# Designing a minibinder against a Hymenobacter nucleoside diphosphate kinase regulator

The binder covers a mixed surface on the nucleoside diphosphate kinase regulator from Hymenobacter, where hydrophobic side chains from several strands lie beside loops bearing proline and lysine. The starting design is a helical minibinder of 94 residues.

Target sequence: MKSTPSTSGPIYITKVDYQHLLELVRLERQQTGNRVVEGLERELRRAEMVESYDVLPDVVTMNSRVRLRNAANNSTLEITLVYPRHADIKASKISILAPVATAVLGCRPGDTVVWPMPKGEATYLVEAVLHQPEANGDMVS

Starting binder: NEYIYDKSKSKEENIIDLVEFLIKNGLKELAIDFSVVMILEKKNEELTDKLIELLKKKYGKNILKKLNYGSYPYYPTEEEKKIIDKFYEEYEKQ

Backbone model:
């Protein structure tokens, strides 16, 4: 059985990120195929778009760092959502195409996300946005 | 041939043992996925470096691309799930 990443509530994406993510989806679909992008595409279709200067500081945007808490064992993950060319596992920079990053994009603290892990499907709480570029004046993604 | 959690070792040592077992038994994608989860959850530089070195030694330098991009989603077989379940049964008690 296969599961896709999901969240419990509405998501918010800046118009700039939305434009860049649509372009990424188009390019990756052409190069790699539909399967790699279908989760991200689904999230983009349901997203509410906001201007970068209007995005609330606790929304997980591109290049934001987020802390997630595992509902089952109380462990945490900290990740930064990045475009694929900037992925770096040692710095916890995870490609937006990876299920965990797709699942948390546009979320806020209090939202829950679900994605597959080696031990089965995991549920995480979005606990905190540790860094958001827009809140620090960086409106370019 | 069978994975066994060693209660006399630390959590980190058992993580390394499991990854070595997965590598030795040809379970490449599971070794990668499990390592990614442990790197992100433990936030332990020494463990991270050891896991990366183990994977590079067996699979070459290009493994960094797979680690950076993530192997998700990976759906383990029933047999692979049994190995992971054995690890977590003891790991979570510590």
């Amino acid at each position: 059985m296969k599961s896709t990443p999901s969240t419990s509530g509405p998501i918010y994406i800046t118009k700039v990120d939305y434009q860049h993510l649509l372009e990424l989806v188009r390019l990756e679909r052409q190069q790699t195929g539909n399967r790699v992008v279908e989760g991200l595409e689904r999230e983009l279709r349901r997203a509410e778009m906001v201007e970068s200067y209007d995005v609330l500081p606790d929304v997980v945007t591109m290049n934001s760092r987020v802390r997630l808490r595992n509902a089952a064992n109380n462990s945490t993950l900290e990740i930064t959502l990045v475009y694929p060319r900037h992925a770096d596992i040692k710095a916890s920079k995870i490609s937006i195409l990876a299920p965990v990053a797709t699942a948390v994009l546009g979320c806020r603290p209090g939202d829950t996300v679900v994605w597959p892990m080696p031990k089965g499907e995991a549920t995480y709480l979005v606990e905190a946005v540790l860094h958001q570029p827009e809140a620090n004046g960086d409106m370019v993604s | 041939n069978e994975y066994i959690y060693d209660k006399s070792k630390s959590k980190e040592e058992n993580i390394i043992d499991l990854v070595e077992f997965l590598i030795k038994n040809g379970l490449k994608e599971l070794a990668i996925d499990f390592s990614v989860v442990m790197i992100l959850e433990k936030k332990n530089e020494e463990l991270t470096d050891k896991l990366i070195e183990l994977l590079k030694k067996k699979y070459g330098k290009n493994i960094l691309k797979k680690l950076n991009y993530g192997s998700y989603p990976y759906y383990p077989t029933e047999e692979e799930k049994k190995i992971i379940d054995k690890f977590y049964e003891e790991y979570e008690k510590q």

All structures here are computer models, and each outcome comes from comparing predicted interfaces rather than from measurement. Every mutant is made from, and compared with, the parent sequence, meaning the best design so far. Mutations always refer to the binder.

## 1. What does N68Y/Y75W do in helix 4 and the following loop?

Result: The pair is expected to reduce affinity, so it is not kept. Binder Y68 lies against target A87, D88 and I89, but lacks the asparagine's hydrogen bond to the I89 backbone. W75 likewise gives up a bond to the backbone of target S3. Larger rings may be poor compensation for these polar contacts.

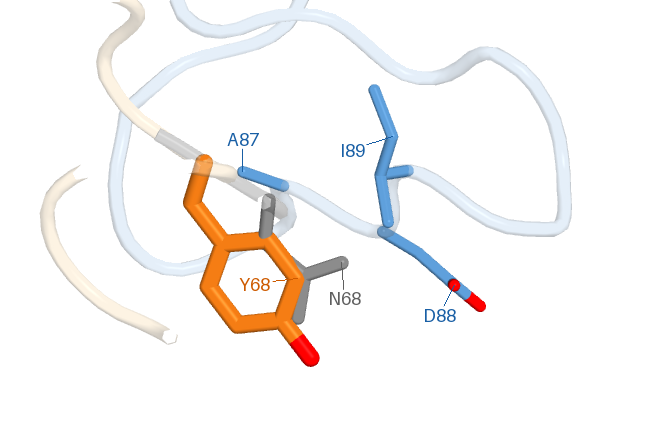
N68Y beside target A87, D88 and I89, with the old side chain gray, the new one orange and target residues blue. Each close-up shows one of several predicted models, with close polar atoms joined by dashes; a bond that most other predictions lack is treated as absent in the text.

## 2. How does helix 2 respond to L30N/V37P?

Result: Affinity is expected to fall sharply, and the parent sequence stays. Binder L30 and V37 originally rest on target P118 and M117, whereas the mutant cannot be placed reliably on the target. Asparagine removes a hydrophobic contact and proline tends to break helices, so either could be responsible.

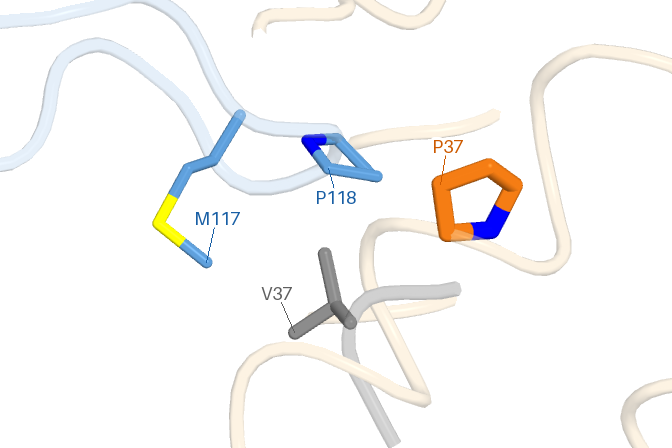
V37P, laid onto the earlier design's pose, near target M117 and P118.

## 3. What follows from D33W/F34M/P73V?

Result: This mutant is expected to enhance affinity and becomes the parent sequence. In helix 2, binder D33 meets only target P118, while W33 spreads over P116, M117 and P118, and M34 sits more closely on P118 than phenylalanine does. In the loop, position 73 moves from target P99 to S3. Covering a nonpolar patch with tryptophan instead of a charge is a plausible benefit, though the three mutations are not tested separately.

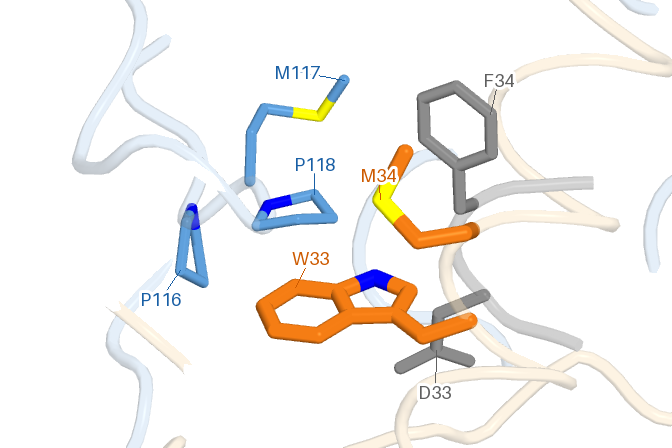
D33W and F34M with target P116, M117 and P118.

## 4. What happens with L40W/D49W in helices 2 and 3?

Result: A large reduction in affinity is expected, and both are discarded. Binder W40 reaches target L77, V100 and W115 and keeps I94, but leaves I89 and S92. W49 cannot form the aspartate's salt bridge with target K90. Binder W33, I52 and I84 also lose contacts, suggesting that the added bulk disturbs the wider fit.

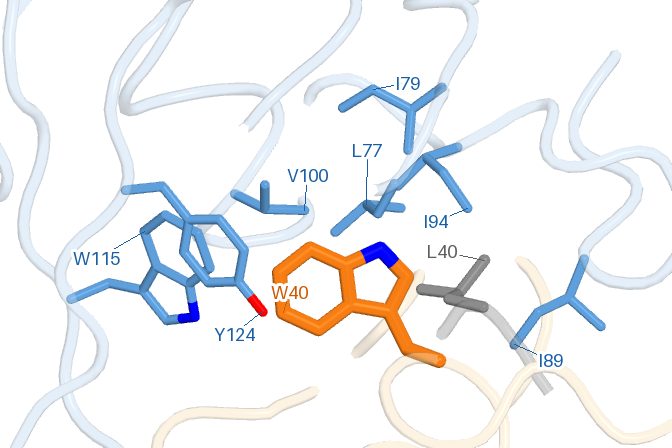
L40W among target L77, I79, I89, I94, V100, W115 and Y124.

## 5. How does E41I/I52N fare in the same two helices?

Result: The substitutions are expected to reduce affinity and are dropped. Binder position 41 trades a hydrogen bond to target S75 for contact with M117. N52 only grazes target K90, against which the isoleucine packs. A lysine's long carbon stem may suit a hydrophobic neighbour better than a small amide.

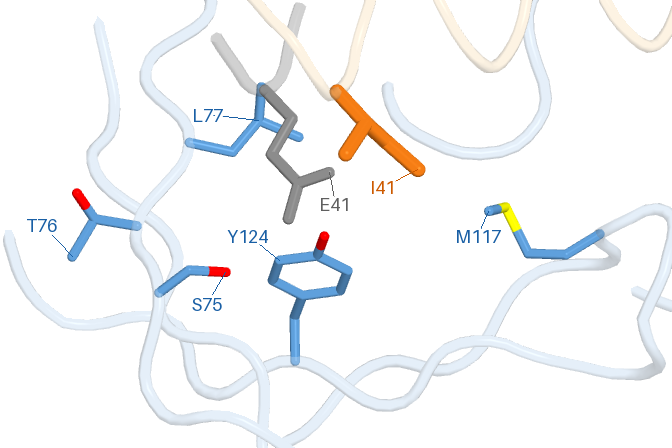
E41I with target S75, T76, L77, M117 and Y124.

## 6. Does I84V in helix 5 make a difference?

Result: Affinity is expected to stay about the same, so I84 remains. Valine touches target P118 and K119 just as isoleucine does, suggesting that either branched hydrophobic side chain fills this spot.

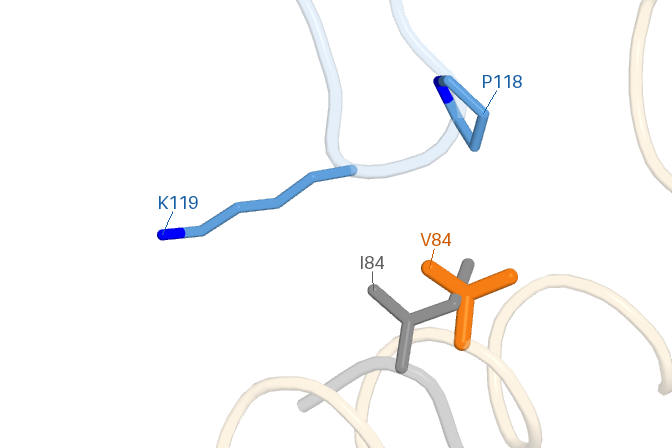
I84V next to target P118 and K119.

## 7. What is the effect of L40Q/D49N/Y69A?

Result: Little change in affinity is expected, and the parent sequence is retained. Binder Q40 gives up close packing on target I89, S92 and I94, and A69 in helix 4 loses the tyrosine's contact with target L97. N49 replaces the salt bridge to target K90 with a hydrogen bond. Unless the effects cancel, none of the three original side chains seems essential.

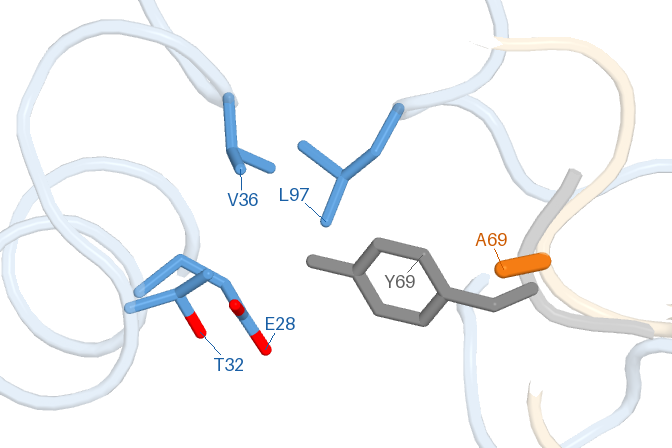
Y69A with target E28, T32, V36 and L97.

## 8. Where does K43M/Y69K lead?

Result: Enhanced affinity is expected, and both mutations are carried forward. Binder K69 keeps the contact with target L97 and adds a salt bridge to E28 and hydrogen bonds to T32 and, through the backbone, S95. In the loop after helix 2, M43 loses the lysine's contacts with target T76 and L77. K69 is thus the likelier contributor, with a stem suited to leucine and a charged tip suited to glutamate.

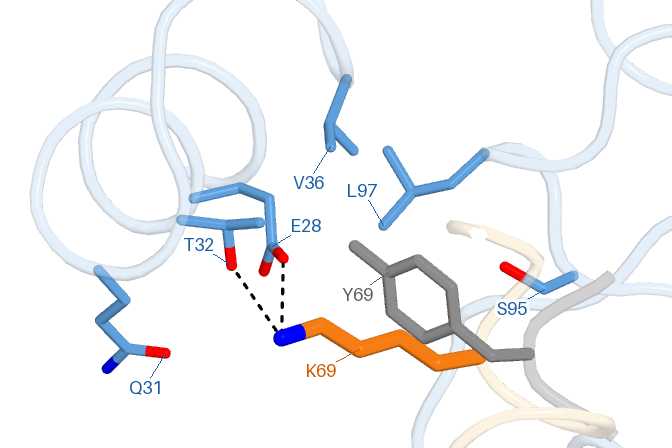
Y69K with target E28, Q31, T32, V36, S95 and L97.

## 9. What does Y75L/E92L change?

Result: The mutant is expected to bind with reduced affinity and is set aside. Binder Y75 hydrogen-bonds to target S3 and lies against R35, while L75 reaches only M1. In helix 5, L92 loses the glutamate's salt bridge to target K119. Leucine can make neither polar interaction, but the cost cannot be assigned to one position.

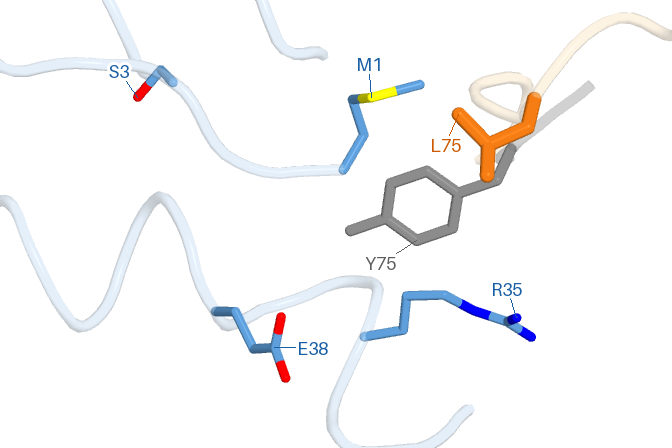
Y75L with target M1, S3, R35 and E38.

## 10. How does V36A in helix 2 compare?

Result: This single mutation is expected to enhance affinity, and it joins the parent sequence. Binder V36 presses on target I89, which alanine scarcely reaches, while binder L40 gains contacts with target L77 and V100. The smaller side chain probably lets the helix settle more comfortably against the target.

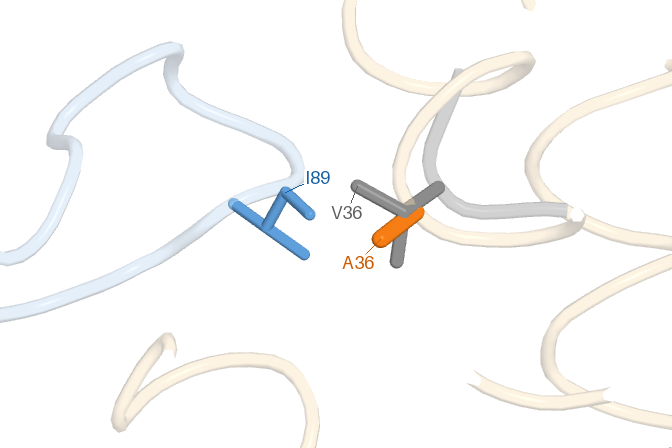
V36A beside target I89.

## 11. What comes of A36I/S71I/Y88D?

Result: Affinity is expected to drop substantially, so none is kept. Binder I36 adds bulk with little contact to target I89, and loop residue I71 loses the serine's contact with target V36. Binder L40 slips off target L77 and V100, and K69 off L97. D88 in helix 5 gains a salt bridge to target K119, which apparently cannot offset the shifted packing.

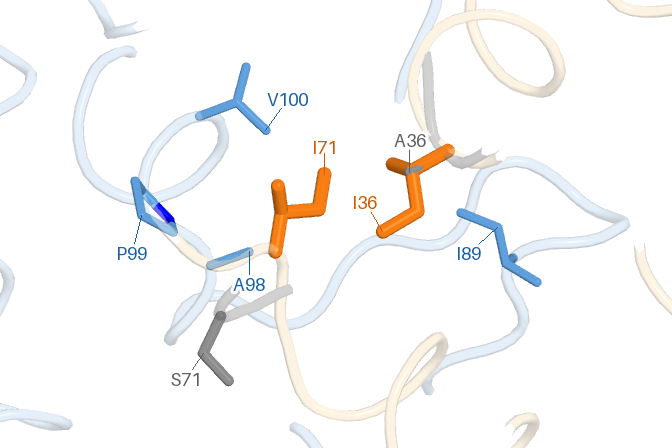
S71I and A36I, with the old binder laid onto the new pose, near target I89, A98, P99 and V100.

## 12. What does K42R/L64Q/Y75E do?

Result: The combination is expected to reduce affinity and is not adopted. Binder position 42 has no stable target contact before or after, and Q64 in helix 4 only brushes target I89. E75 loses the tyrosine's packing on target M1 and R35 and its hydrogen bond to E38. Repulsion between the two glutamates may contribute.

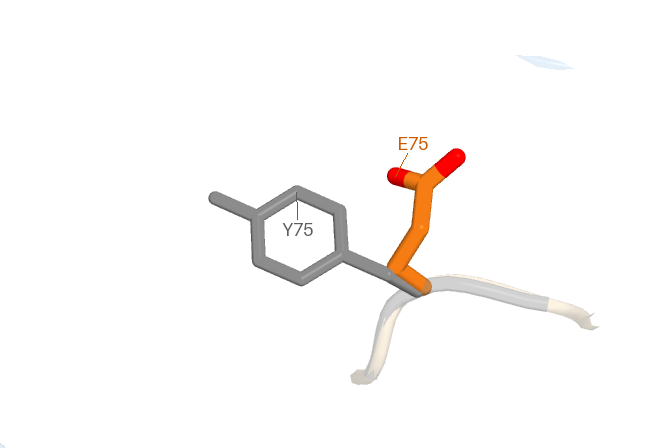
Y75E, with the old binder laid onto the new pose and no target residue close enough to draw.

## 13. How does V37I/E92Y affect the interface?

Result: Affinity is expected to be essentially unchanged, and the parent sequence stands. Binder I37 covers target M117 and P118 as valine does. Y92 loses the salt bridge to target K119, while binder P76 and Y88 gain contacts with target P118 and M117. The bridge therefore looks dispensable, at least in this combination.

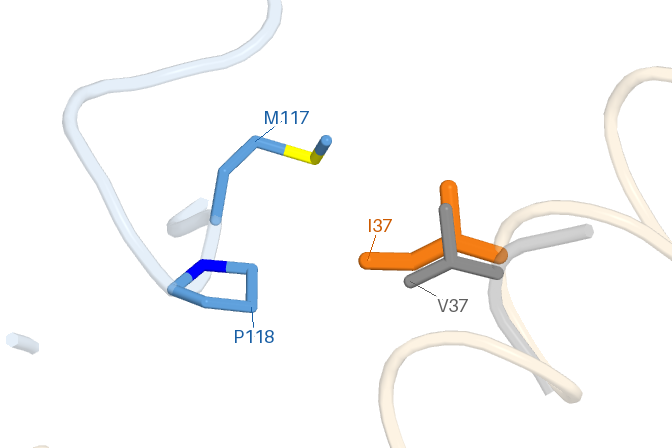
V37I against target M117 and P118.

## 14. What about S71N/Y75R in the loop after helix 4?

Result: No clear shift in affinity is expected, so neither is taken up. Binder N71, small and polar like serine, preserves the contact with target V36. R75 loses the tyrosine's contacts with target M1, R35 and E38, so their loss alone may not explain the earlier mutants at this position.

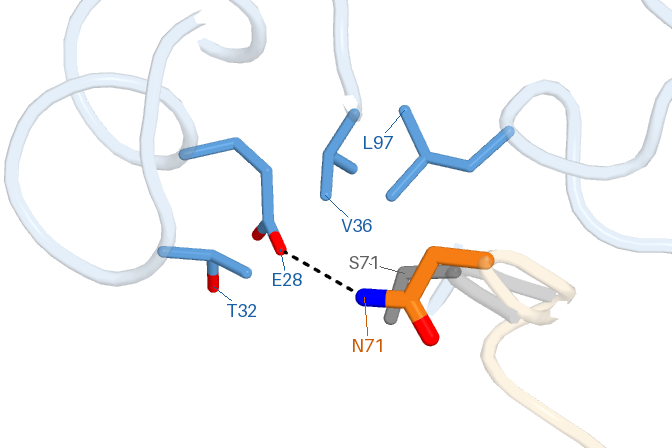
S71N with target E28, T32, V36 and L97.

## 15. What is the outcome of A36L/Y72G?

Result: The two are expected to reduce affinity greatly and are left behind. Binder L36 packs on target I89, but L40 again leaves target L77 and V100, and K69 leaves L97, echoing the mutant containing A36I. G72 removes the ring that rests on target P99 and may loosen the loop. Crowding and lost packing could both matter.

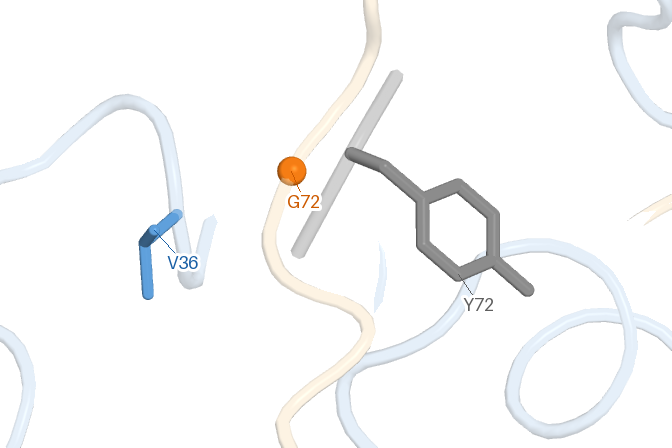
Y72G, with the old binder laid onto the new pose, near target V36.

## 16. How does L67F/Y74W fare?

Result: Expected affinity declines steeply, and the parent sequence is unchanged. In helix 4, F67 meets target I89 more fully than leucine does, while loop residue W74 loses a faint contact with target R35. Binder N68 loses its hydrogen bond to the I89 backbone, and L40 its contacts with target L77 and V100. Extra bulk beside I89 may push the binder out of position.

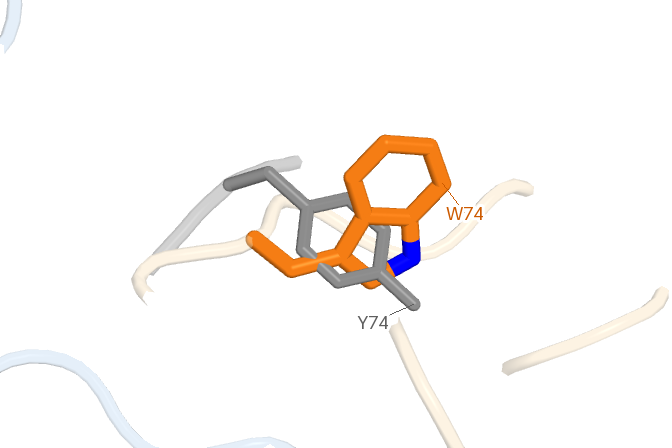
Y74W, with the old binder laid onto the new pose and no target residue near enough to show.

## 17. What happens with K69Y/Y72P?

Result: Reduced affinity is expected, so the mutant goes no further. Binder Y69 lies against target P84, S95 and L97 but has no salt bridge to E28. P72 loses contact with target P99, as does neighbouring V73. This fits a preference for positive charge at 69, although proline may also reshape the loop.

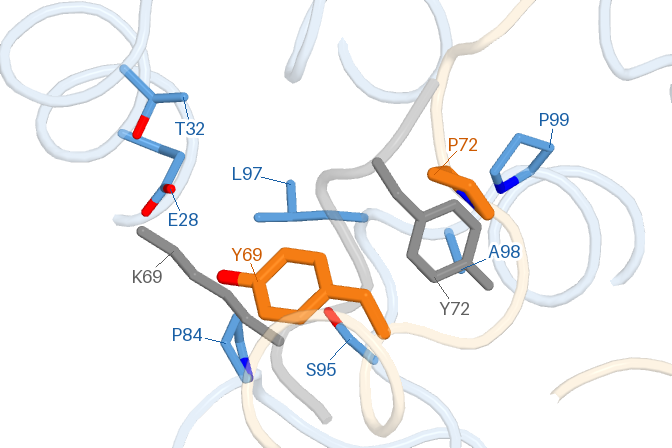
K69Y and Y72P with target E28, T32, P84, S95, L97, A98 and P99.

## 18. What does L40T/K69R bring?

Result: The pair is expected to enhance affinity and becomes the parent sequence. Binder R69 keeps the lysine's interactions with target E28, S95 and L97 and also packs on P84. T40 only skims the target's hydrophobic patch, where leucine packs on L77, I94 and V100. Arginine's broader reach may help, as may reduced crowding at 40, but their effects are not separated.

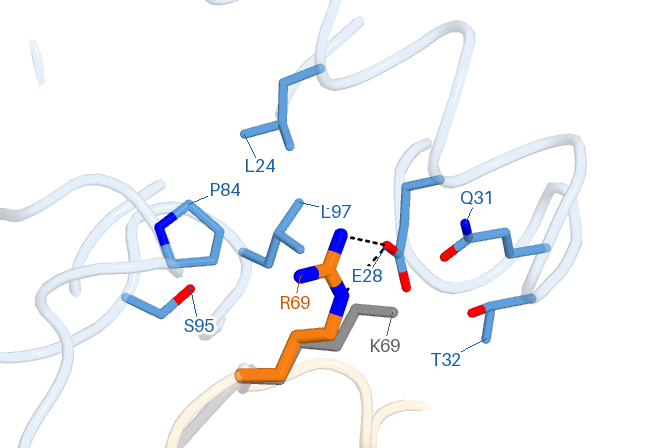
K69R with target L24, E28, Q31, T32, P84, S95 and L97.

## 19. What does T40R do in helix 2?

Result: Arginine here is expected to reduce affinity, so T40 stays. Binder R40 packs on target L77, I79, I94 and V100, while binder Y72 loses contact with target P99. Placing a large, charged group among hydrophobic side chains probably costs more than the added packing returns.

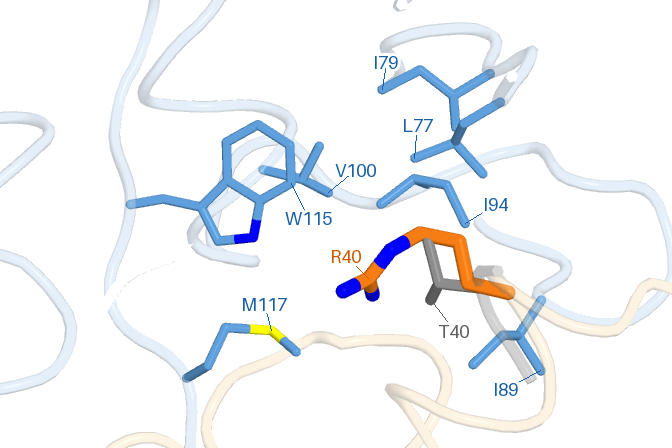
T40R among target L77, I79, I89, I94, V100, W115 and M117.

## The best design

The best design is mutant 18, which differs from the start by D33W/F34M/V36A/L40T/K43M/Y69R/P73V. Its interface is modelled with confidence, and its affinity is expected to be greatly enhanced over the starting binder's.

Final binder: NEYIYDKSKSKEENIIDLVEFLIKNGLKELAIWMSAVMITEKMNEELTDKLIELLKKKYGKNILKKLNRGSYVYYPTEEEKKIIDKFYEEYEKQ

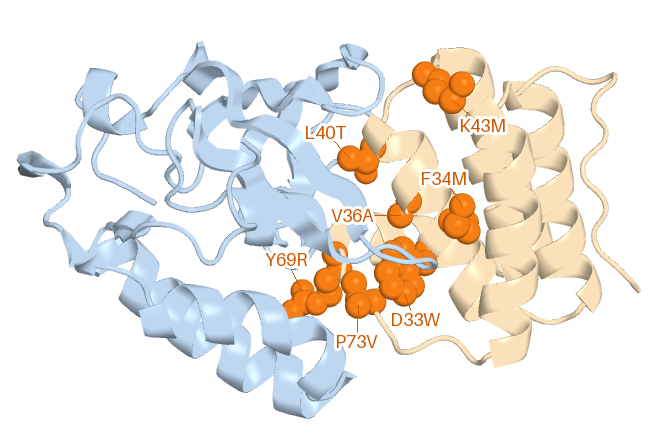
The whole final complex, with the target pale blue, the binder pale orange and side chains that differ from the start as orange spheres.

## What does this target want from a binder?

The predictions favor hydrophobic cover over target P116, M117 and P118, supplied by binder L30, W33, M34, V37 and I84. Valine and isoleucine appear interchangeable at 37 and 84.

They also favor a long, positive side chain at binder 69, pairing with target E28 while lying along L97. Around target I89 and K90, the favored design has N68 for a backbone hydrogen bond, I39 and I52 for packing, and D49 for a salt bridge, though asparagine seems tolerated at 49. The binder loop offers a small polar residue at 71, Y72 and V73 against target P99, and Y75 against target R35 and E38. The support for Y75 is weaker, and many of these preferences rest on mutations made together.

Elsewhere the models favor restraint, with alanine at binder 36 and a modest, uncharged side chain such as threonine at 40. They argue against arginine at 40 and, from combined mutants, against tryptophan there, added bulk at 36 or 67, proline within helix 2 and removal of the ring at 72. On this surface, a smaller side chain can be worth more in predicted affinity than an extra contact.